# Side-chain swaps in a minibinder against a DUF4258 domain-containing protein

The starting design was a helical, 78-residue minibinder that sat across the strands of a DUF4258 domain-containing protein, also reaching a helix and the N-terminal loop of that target.

Target sequence: MVHDKIYWQLTSVLGKKIHTTKEYWEKIVTTKHPAIKGKESEVKLTLTDADEVRVSKTDKTVFLYYKATKKGFLCVVVKHQNREGFIITTYITEKIKEGRTIWRK

Starting binder sequence: SVERLKRALNDLDYSTMQRILANPEAARRLVALMRRFGIDPKDINQPEFYLKAQELEGDPAAAEEFGRELQAIIRDAQ

In silico complex, binder last:
Amino acid sequence: MVHDKIYWQLTSVLGKKIHTTKEYWEKIVTTKHPAIKGKESEVKLTLTDADEVRVSKTDKTVFLYYKATKKGFLCVVVKHQNREGFIITTYITEKIKEGRTIWRK
Amino acid sequence: SVERLKRALNDLDYSTMQRILANPEAARRLVALMRRFGIDPKDINQPEFYLKAQELEGDPAAAEEFGRELQAIIRDAQ
């Protein structure tokens, strides 16, 4: 079985490794959130230079990284496992509505 | 109890999943476990696996059994 390779990996503002794979990134930008297509650099910056990080109220392993944009916020939703994690989804929103703040720049 | 499933999914980080997938017996056991609980084998090594496995928390007996078996696979693949 050919394993899906890490497309990119970085260390977030929380000091945790976050990765995504080529197959899953393509799913995000073609199917889940086409508006993110072409915004890969902004997604990476949202993880490494977030303005605010929240934890999901319903799942304490799910973190929401937010960074302000021209017209709102970029949100990157990550599931953390130990000191690692993977991108669940990412989207643009006008307001930060989800989660409980655990870190702010 | 759903706590065993939560612990198993936290322990199944990227490095651990790669160790399982590199071990044909462990990979076969994981695929069989996924099928037994209605999780498509195509989701192996994908975020969808974790999201679908997490849904078992709505059935505590299933969560306990899935978690216990997953922990065994992780342990045996080390």

Binder Leu9 and Leu12 hydrogen-bonded through their backbones to target Gln81, and binder Asn10 bonded to target Asn82. Binder Asp13, Tyr14 and Ser15 gathered around target Glu84. On the binder's fourth helix, Pro47, Glu48, Tyr50 and Gln54 met a patch formed by target Tyr24, Lys27, Asp59, Lys79 and Phe86.

All structures, and every judgment of whether a swap helped, hurt or preserved binding, were computed rather than measured. Swaps always refer to the binder, and each round was built on the best design so far.

## Round 1: Leu12Gln, Ser15Thr and Ile44Ser

What these swaps did to predicted binding, relative to the start, was reduce it greatly. Binder Leu12 had bonded to target Gln81, Ser15 to target Glu84, and Ile44 had rested against target Met1. The variant could not be placed reliably, so its contacts were unknown. Threonine keeps a hydroxyl but adds a branch, which may have fitted poorly.

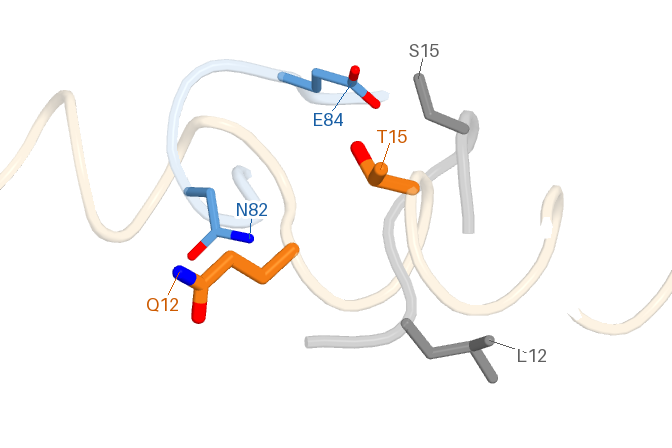
Leu12Gln and Ser15Thr are overlaid on the earlier pose near target Asn82 and Glu84, with old side chains gray, new ones orange and target residues blue. Throughout, dashed lines are the polar contacts of just the one model drawn; the text counts only contacts that most of the models share.

## Round 2: Leu9Ser, Asp13Tyr and Ser15His

Carrying these swaps, the binder was predicted to attach far less firmly, and no dependable pose emerged. Two rings replaced small side chains beside target Glu84, possibly crowding it. Binder Leu9 had reached target Gln81 through its backbone, so any harm from serine was probably indirect.

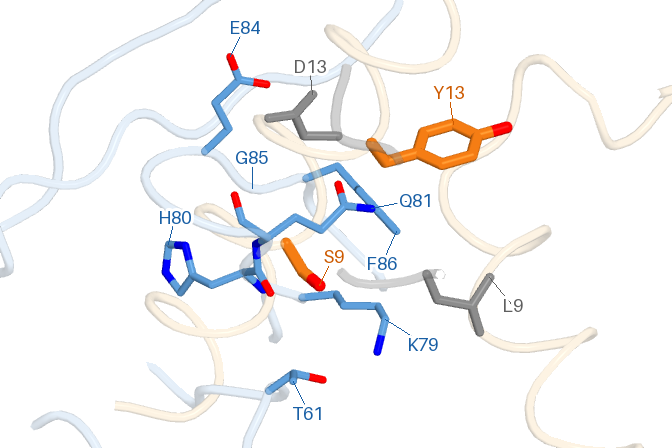
Asp13Tyr and Leu9Ser are overlaid on the earlier pose near target Gln81, Glu84 and Phe86.

## Round 3: Asn10Asp, Asn45Arg and Tyr50Phe

With this trio, the binder was expected to bind much less avidly, and its placement was uncertain. Binder Asn10 had hydrogen-bonded to target Asn82, Asn45 had grazed target Asp4, and Tyr50 had leaned on target Lys79 and Phe86. Aspartate and phenylalanine both give up hydrogen-bond donors, while arginine adds bulk, but no single cause was isolated.

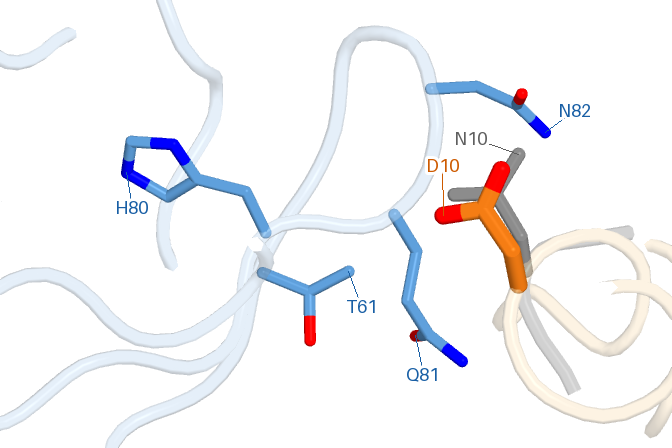
Asn10Asp is shown with target His80, Gln81 and Asn82.

## Round 4: Leu9Glu and Tyr50Arg

For this pair, computed affinity went sharply down, leaving no trustworthy pose. Arginine put a positive charge where the binder's ring had met target Lys79 and Phe86, plausibly trading packing for repulsion. Glutamate also introduced charge, near the backbone bond to target Gln81.

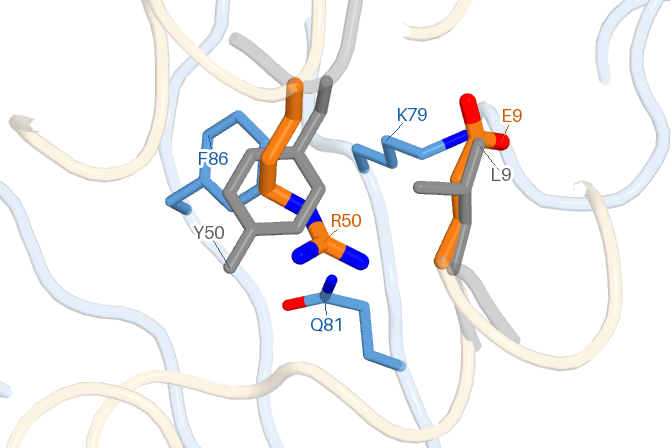
Tyr50Arg and Leu9Glu are shown with target Lys79, Gln81 and Phe86.

## Round 5: Tyr14His, Ala22Leu and Gln54His

The predicted effect was a large loss of binding, with the new contacts unresolved. Binder Tyr14 had covered target Ile6 and His19, which the smaller, more polar histidine may do poorly. Binder Gln54 had hydrogen-bonded to target Asp59 and Lys79, whereas Ala22 had no consistent partner.

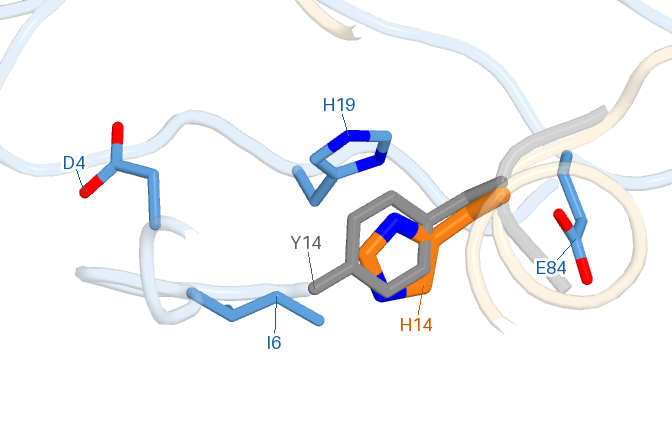
Tyr14His is overlaid on the earlier pose near target Ile6, His19 and Glu84.

## Round 6: Asp13Ser, Tyr14Phe and Gln46His

This variant was predicted to attach about as firmly as the start, and it was not kept. Binder Phe14 still covered target Ile6 and His19, though the backbone bond to target Glu84 went. Binder Ser13 only brushed target Gln81, and His46 lost the bond to target Glu23. Removing the negative charge beside Glu84 may have offset those losses.

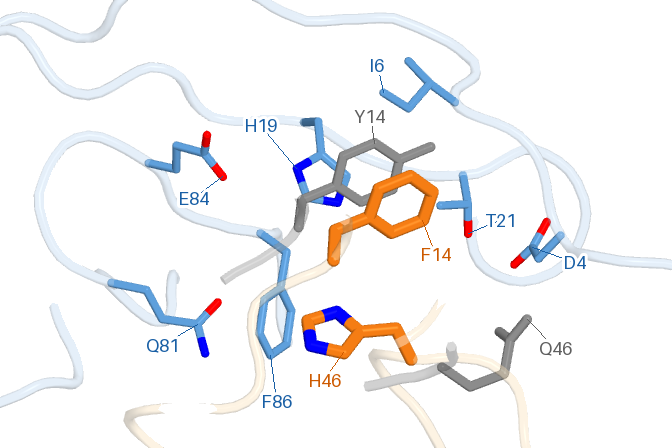
Tyr14Phe and Gln46His are shown with target Ile6, His19, Thr21 and Glu84.

## Round 7: Tyr14Phe, Tyr50His and Ala62Asp

With these swaps, modelled binding was weaker, and the pose was in doubt. Phe14 had been tolerated in round 6, and binder Ala62 had made no lasting target contact. Suspicion therefore fell on His50, which offers less surface to target Lys79 and Phe86, although it was not tested alone.

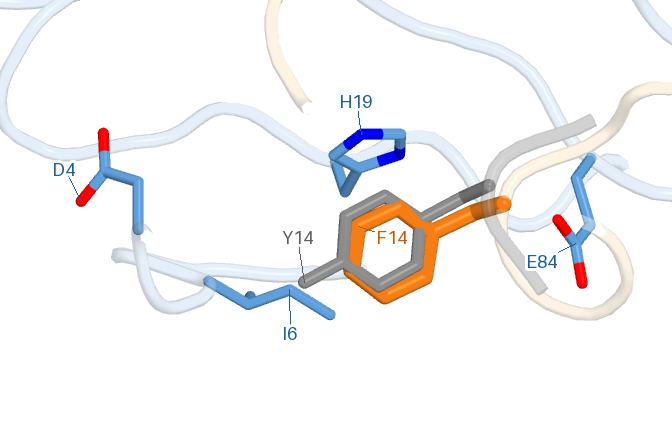
Tyr14Phe is shown with target Asp4, Ile6, His19 and Glu84.

## Round 8: Leu12Lys, Glu48Arg and Gln54Asp

Computed affinity fell steeply here, and no convincing arrangement was found. Binder Glu48 had formed a salt bridge with target Lys27, so arginine probably turned attraction into repulsion. Aspartate likewise put an acid where binder Gln54 had bonded to the acidic target Asp59.

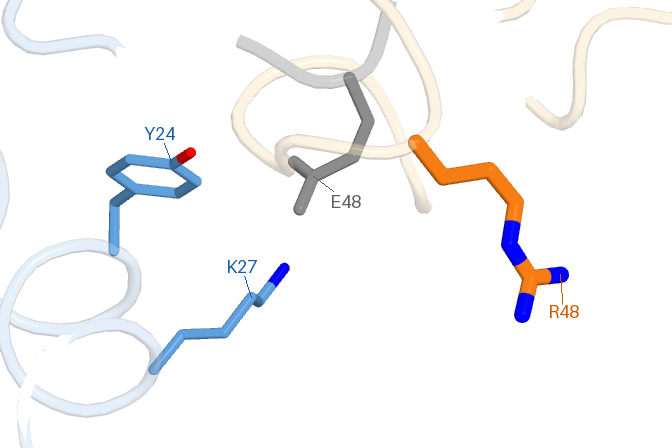
Glu48Arg is overlaid on the earlier pose near target Tyr24 and Lys27.

## Round 9: Asp13Leu, Ser15Ala and Leu51Ala

These swaps greatly reduced predicted binding and left the binder's position unclear. Alanine removed the Ser15 hydroxyl that had bonded to target Glu84. Binder Leu51 had only skimmed target Ile88, but may have supported its own helix. Any benefit from neutralizing position 13 was apparently outweighed.

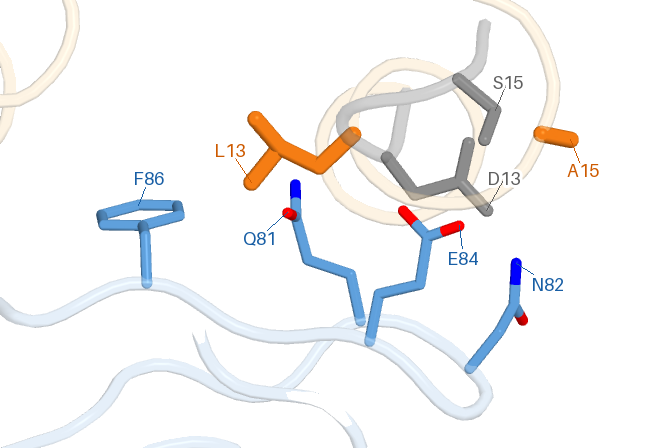
Asp13Leu and Ser15Ala are overlaid on the earlier pose near target Gln81 and Glu84.

## Round 10: Gln46Ala and Tyr50Arg

Carrying both, the binder was expected to hold far less firmly, and it could not be positioned with confidence. Binder Gln46's bond to target Glu23 had gone in round 6 without a net penalty. That made arginine beside target Lys79 the likelier problem, consistent with round 4.

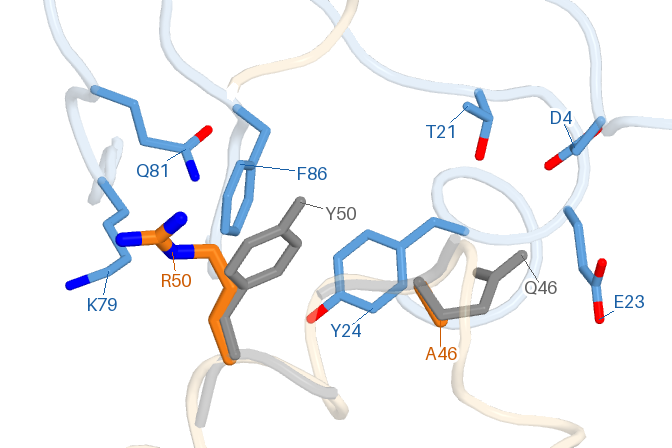
Tyr50Arg and Gln46Ala are overlaid on the earlier pose near target Glu23, Lys79 and Phe86.

## Round 11: Asp13Ala, Ser15Ala and Leu21Gly

With these truncations, predicted binding was much weaker, and the new interface was undefined. They cut back side chains that had met target Gln81, Glu84 and His3. Glycine's flexibility may also have loosened the binder's second helix.

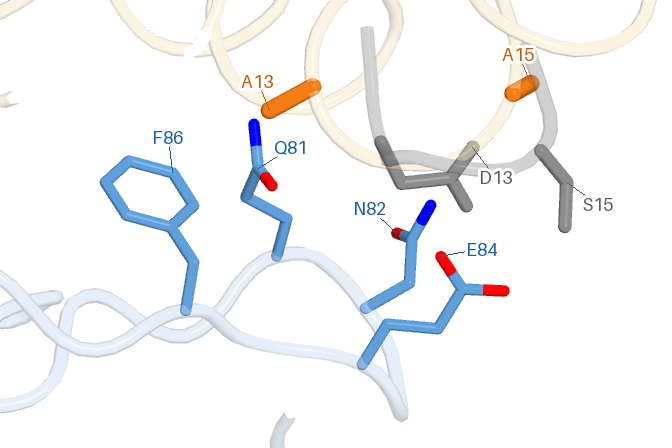
Asp13Ala and Ser15Ala are overlaid on the earlier pose near target Gln81 and Glu84.

## Round 12: Leu12Asn and Pro47Phe

For this pair, modelled affinity was far lower, with no credible pose. Binder Pro47 had nestled against target Tyr24 and Phe86, where phenylalanine may have been too large. Asparagine could also have disturbed the binder loop that bonded to target Gln81.

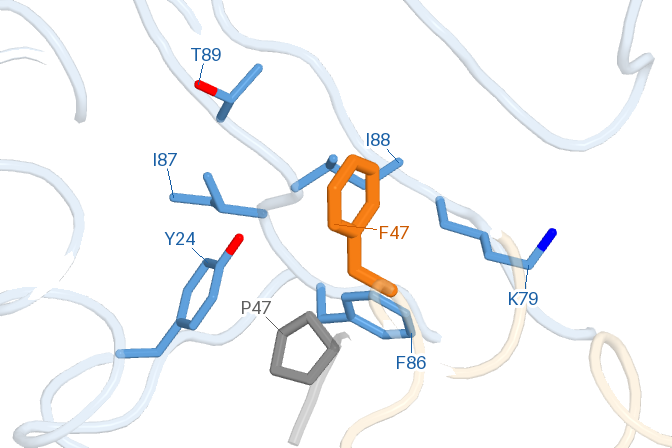
Pro47Phe is overlaid on the earlier pose near target Tyr24, Phe86 and Ile88.

## Round 13: Asp13Gln and Gln46Asn

What this pair did to predicted binding was improve it greatly, and both swaps were carried forward. Binder Gln13 still lay against target Gln81 and Glu84, but shed the charge that had opposed Glu84 and added a hydrogen bond to the Gln81 backbone. The shorter Asn46 gave up target Glu23 and just grazed target Tyr24.

Elsewhere, binder Tyr14 and Gln18 gained packing against target His3, and Tyr14 bonded to the backbone of target Asp4. Binder Tyr14 and Ser15 lost bonds to target Glu84, and binder Glu48 came off target Tyr24. Charge relief was a plausible contributor, though neither swap was tested alone.

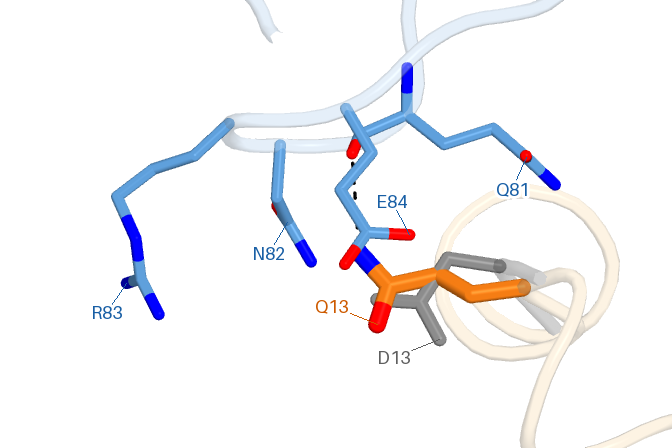
Asp13Gln is shown with target Gln81, Asn82 and Glu84.

## Round 14: Leu12Tyr, Gln13Thr and Gln54Lys

Carrying these, the binder was predicted to attach far more firmly than the round 13 design, and it became the best design so far. Binder Tyr12 kept the backbone bond to target Gln81. Thr13 rested on Gln81 without its predecessor's hydrogen bond or Glu84 contact. Lys54 lost the bonds to target Asp59 and Lys79, scarcely reaching Asp59.

The gain may thus have been indirect. Binder Asn46 settled onto target Phe86, Glu48 returned to target Tyr24, and Tyr50 hydrogen-bonded to target Asp59. Against that, binder Tyr14 left target His19, Asn45 lost a bond to target Val2, and Leu51 left target Ile88.

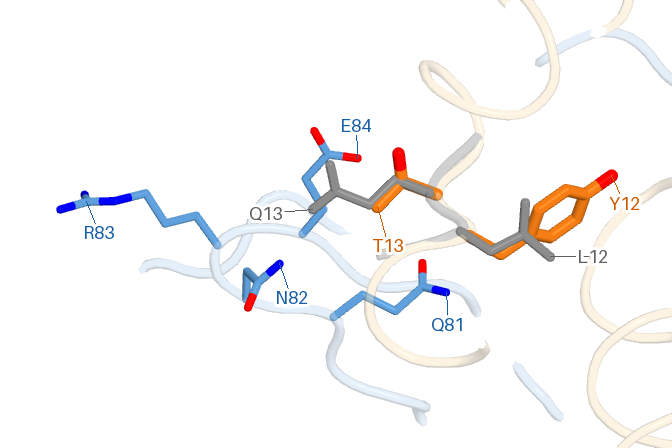
Gln13Thr and Leu12Tyr are shown with target Gln81, Asn82 and Glu84.

## Round 15: Met17Tyr and Asn45Thr

With these swaps, the binder was expected to bind much less avidly than the round 14 design, and its pose became unreliable. Both original residues had pressed against target His3, and Asn45 had also bonded to the backbone of target Asp4. A rigid ring and a branched side chain may have suited that loop poorly.

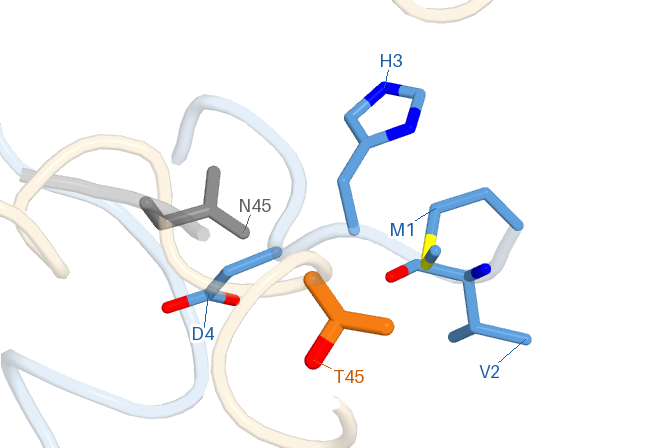
Asn45Thr is overlaid on the earlier pose near target His3 and Asp4.

## Round 16: Asn46Tyr and Glu48Tyr

Computed affinity went sharply down against the best design so far. Binder Tyr46 kept target Phe86 and added contacts with target His19 and Gln81, while Tyr48 lay against target Tyr24 and Lys27. However, the Lys27 salt bridge vanished, as did binder Tyr50's bond to target Asp59. Extra packing apparently could not replace these polar pairings.

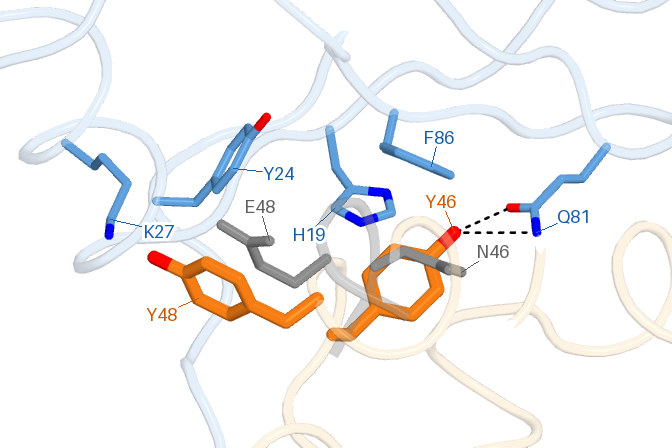
Asn46Tyr and Glu48Tyr are shown with target His19, Tyr24, Lys27 and Phe86.

## Round 17: Tyr14Met and Glu48Asp

The effect on predicted binding was a large reduction. Binder Met14 kept target Ile6 and picked up target His19 and Glu84, but lost His3 and the Asp4 bond, and binder Met17 also left His3. Asp48 preserved the salt bridge to target Lys27 without packing against target Tyr24, suggesting that length mattered alongside charge.

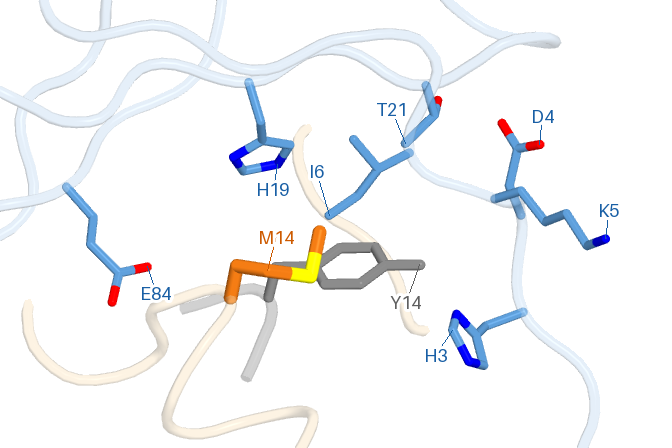
Tyr14Met is shown with target His3, Asp4, Ile6 and His19.

## Round 18: Tyr12Met, Ser15Val and Asn46Glu

This variant was predicted to attach far less firmly, in a shifted pose. Binder Met12 lost the backbone bond to target Gln81, and Val15 leaned on target Glu84. Glu46 bonded to target Thr21 but sat near target Glu23, probably repelling it. Binder Tyr14 also let go of target Asp4, and Met17 and Leu21 of target His3.

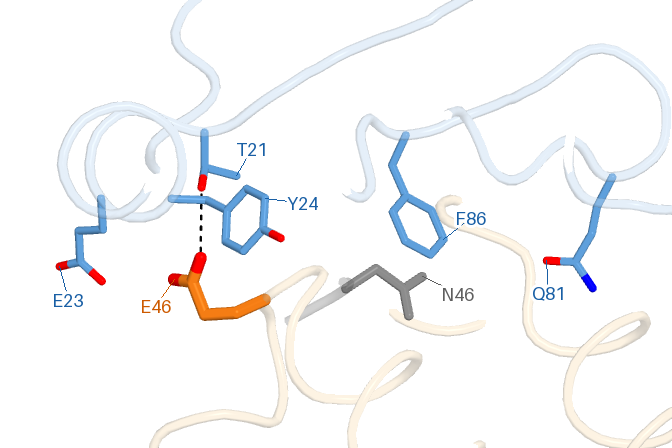
Asn46Glu is shown with target Thr21, Glu23 and Phe86.

## The best design and what the target wants

The best design overall came from round 14. It differed from the start by Leu12Tyr, Asp13Thr, Gln46Asn and Gln54Lys, and had far better predicted binding and a confidently modelled interface.

Final binder sequence: SVERLKRALNDYTYSTMQRILANPEAARRLVALMRRFGIDPKDINNPEFYLKAKELEGDPAAAEEFGRELQAIIRDAQ

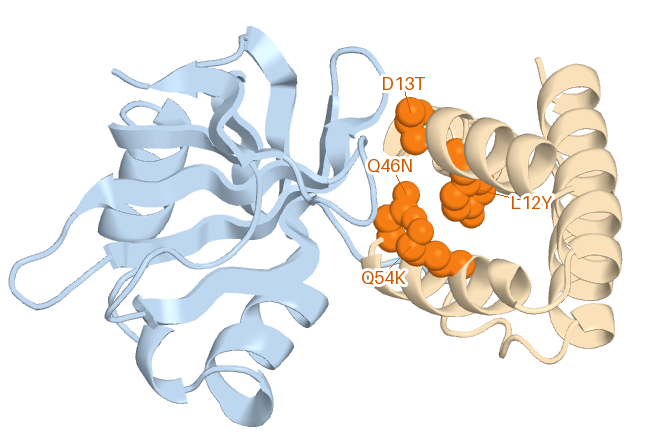
The final complex shows the target in pale blue and the binder in pale orange, with side chains changed from the start as orange spheres.

The predictions favored compact Pro47 against target Tyr24 and Phe86, Glu48 reaching both target Tyr24 and Lys27, and Tyr50 covering target Lys79 and Phe86 while bonding to Asp59. Around target Gln81, they favored backbone bonds from binder positions 9 and 12, with a neutral polar residue at 13. The target's N-terminal loop was best served by aromatic Tyr14, hydrophobic Met17 and Leu21, and hydrogen-bonding Asn45.

They disfavored binders that set like charges beside target Glu23, Lys27, Lys79 or Glu84, put large rings at 46 or 47, or replaced Ser15 or Tyr50. Since every round combined swaps, these preferences for individual positions remain inferences.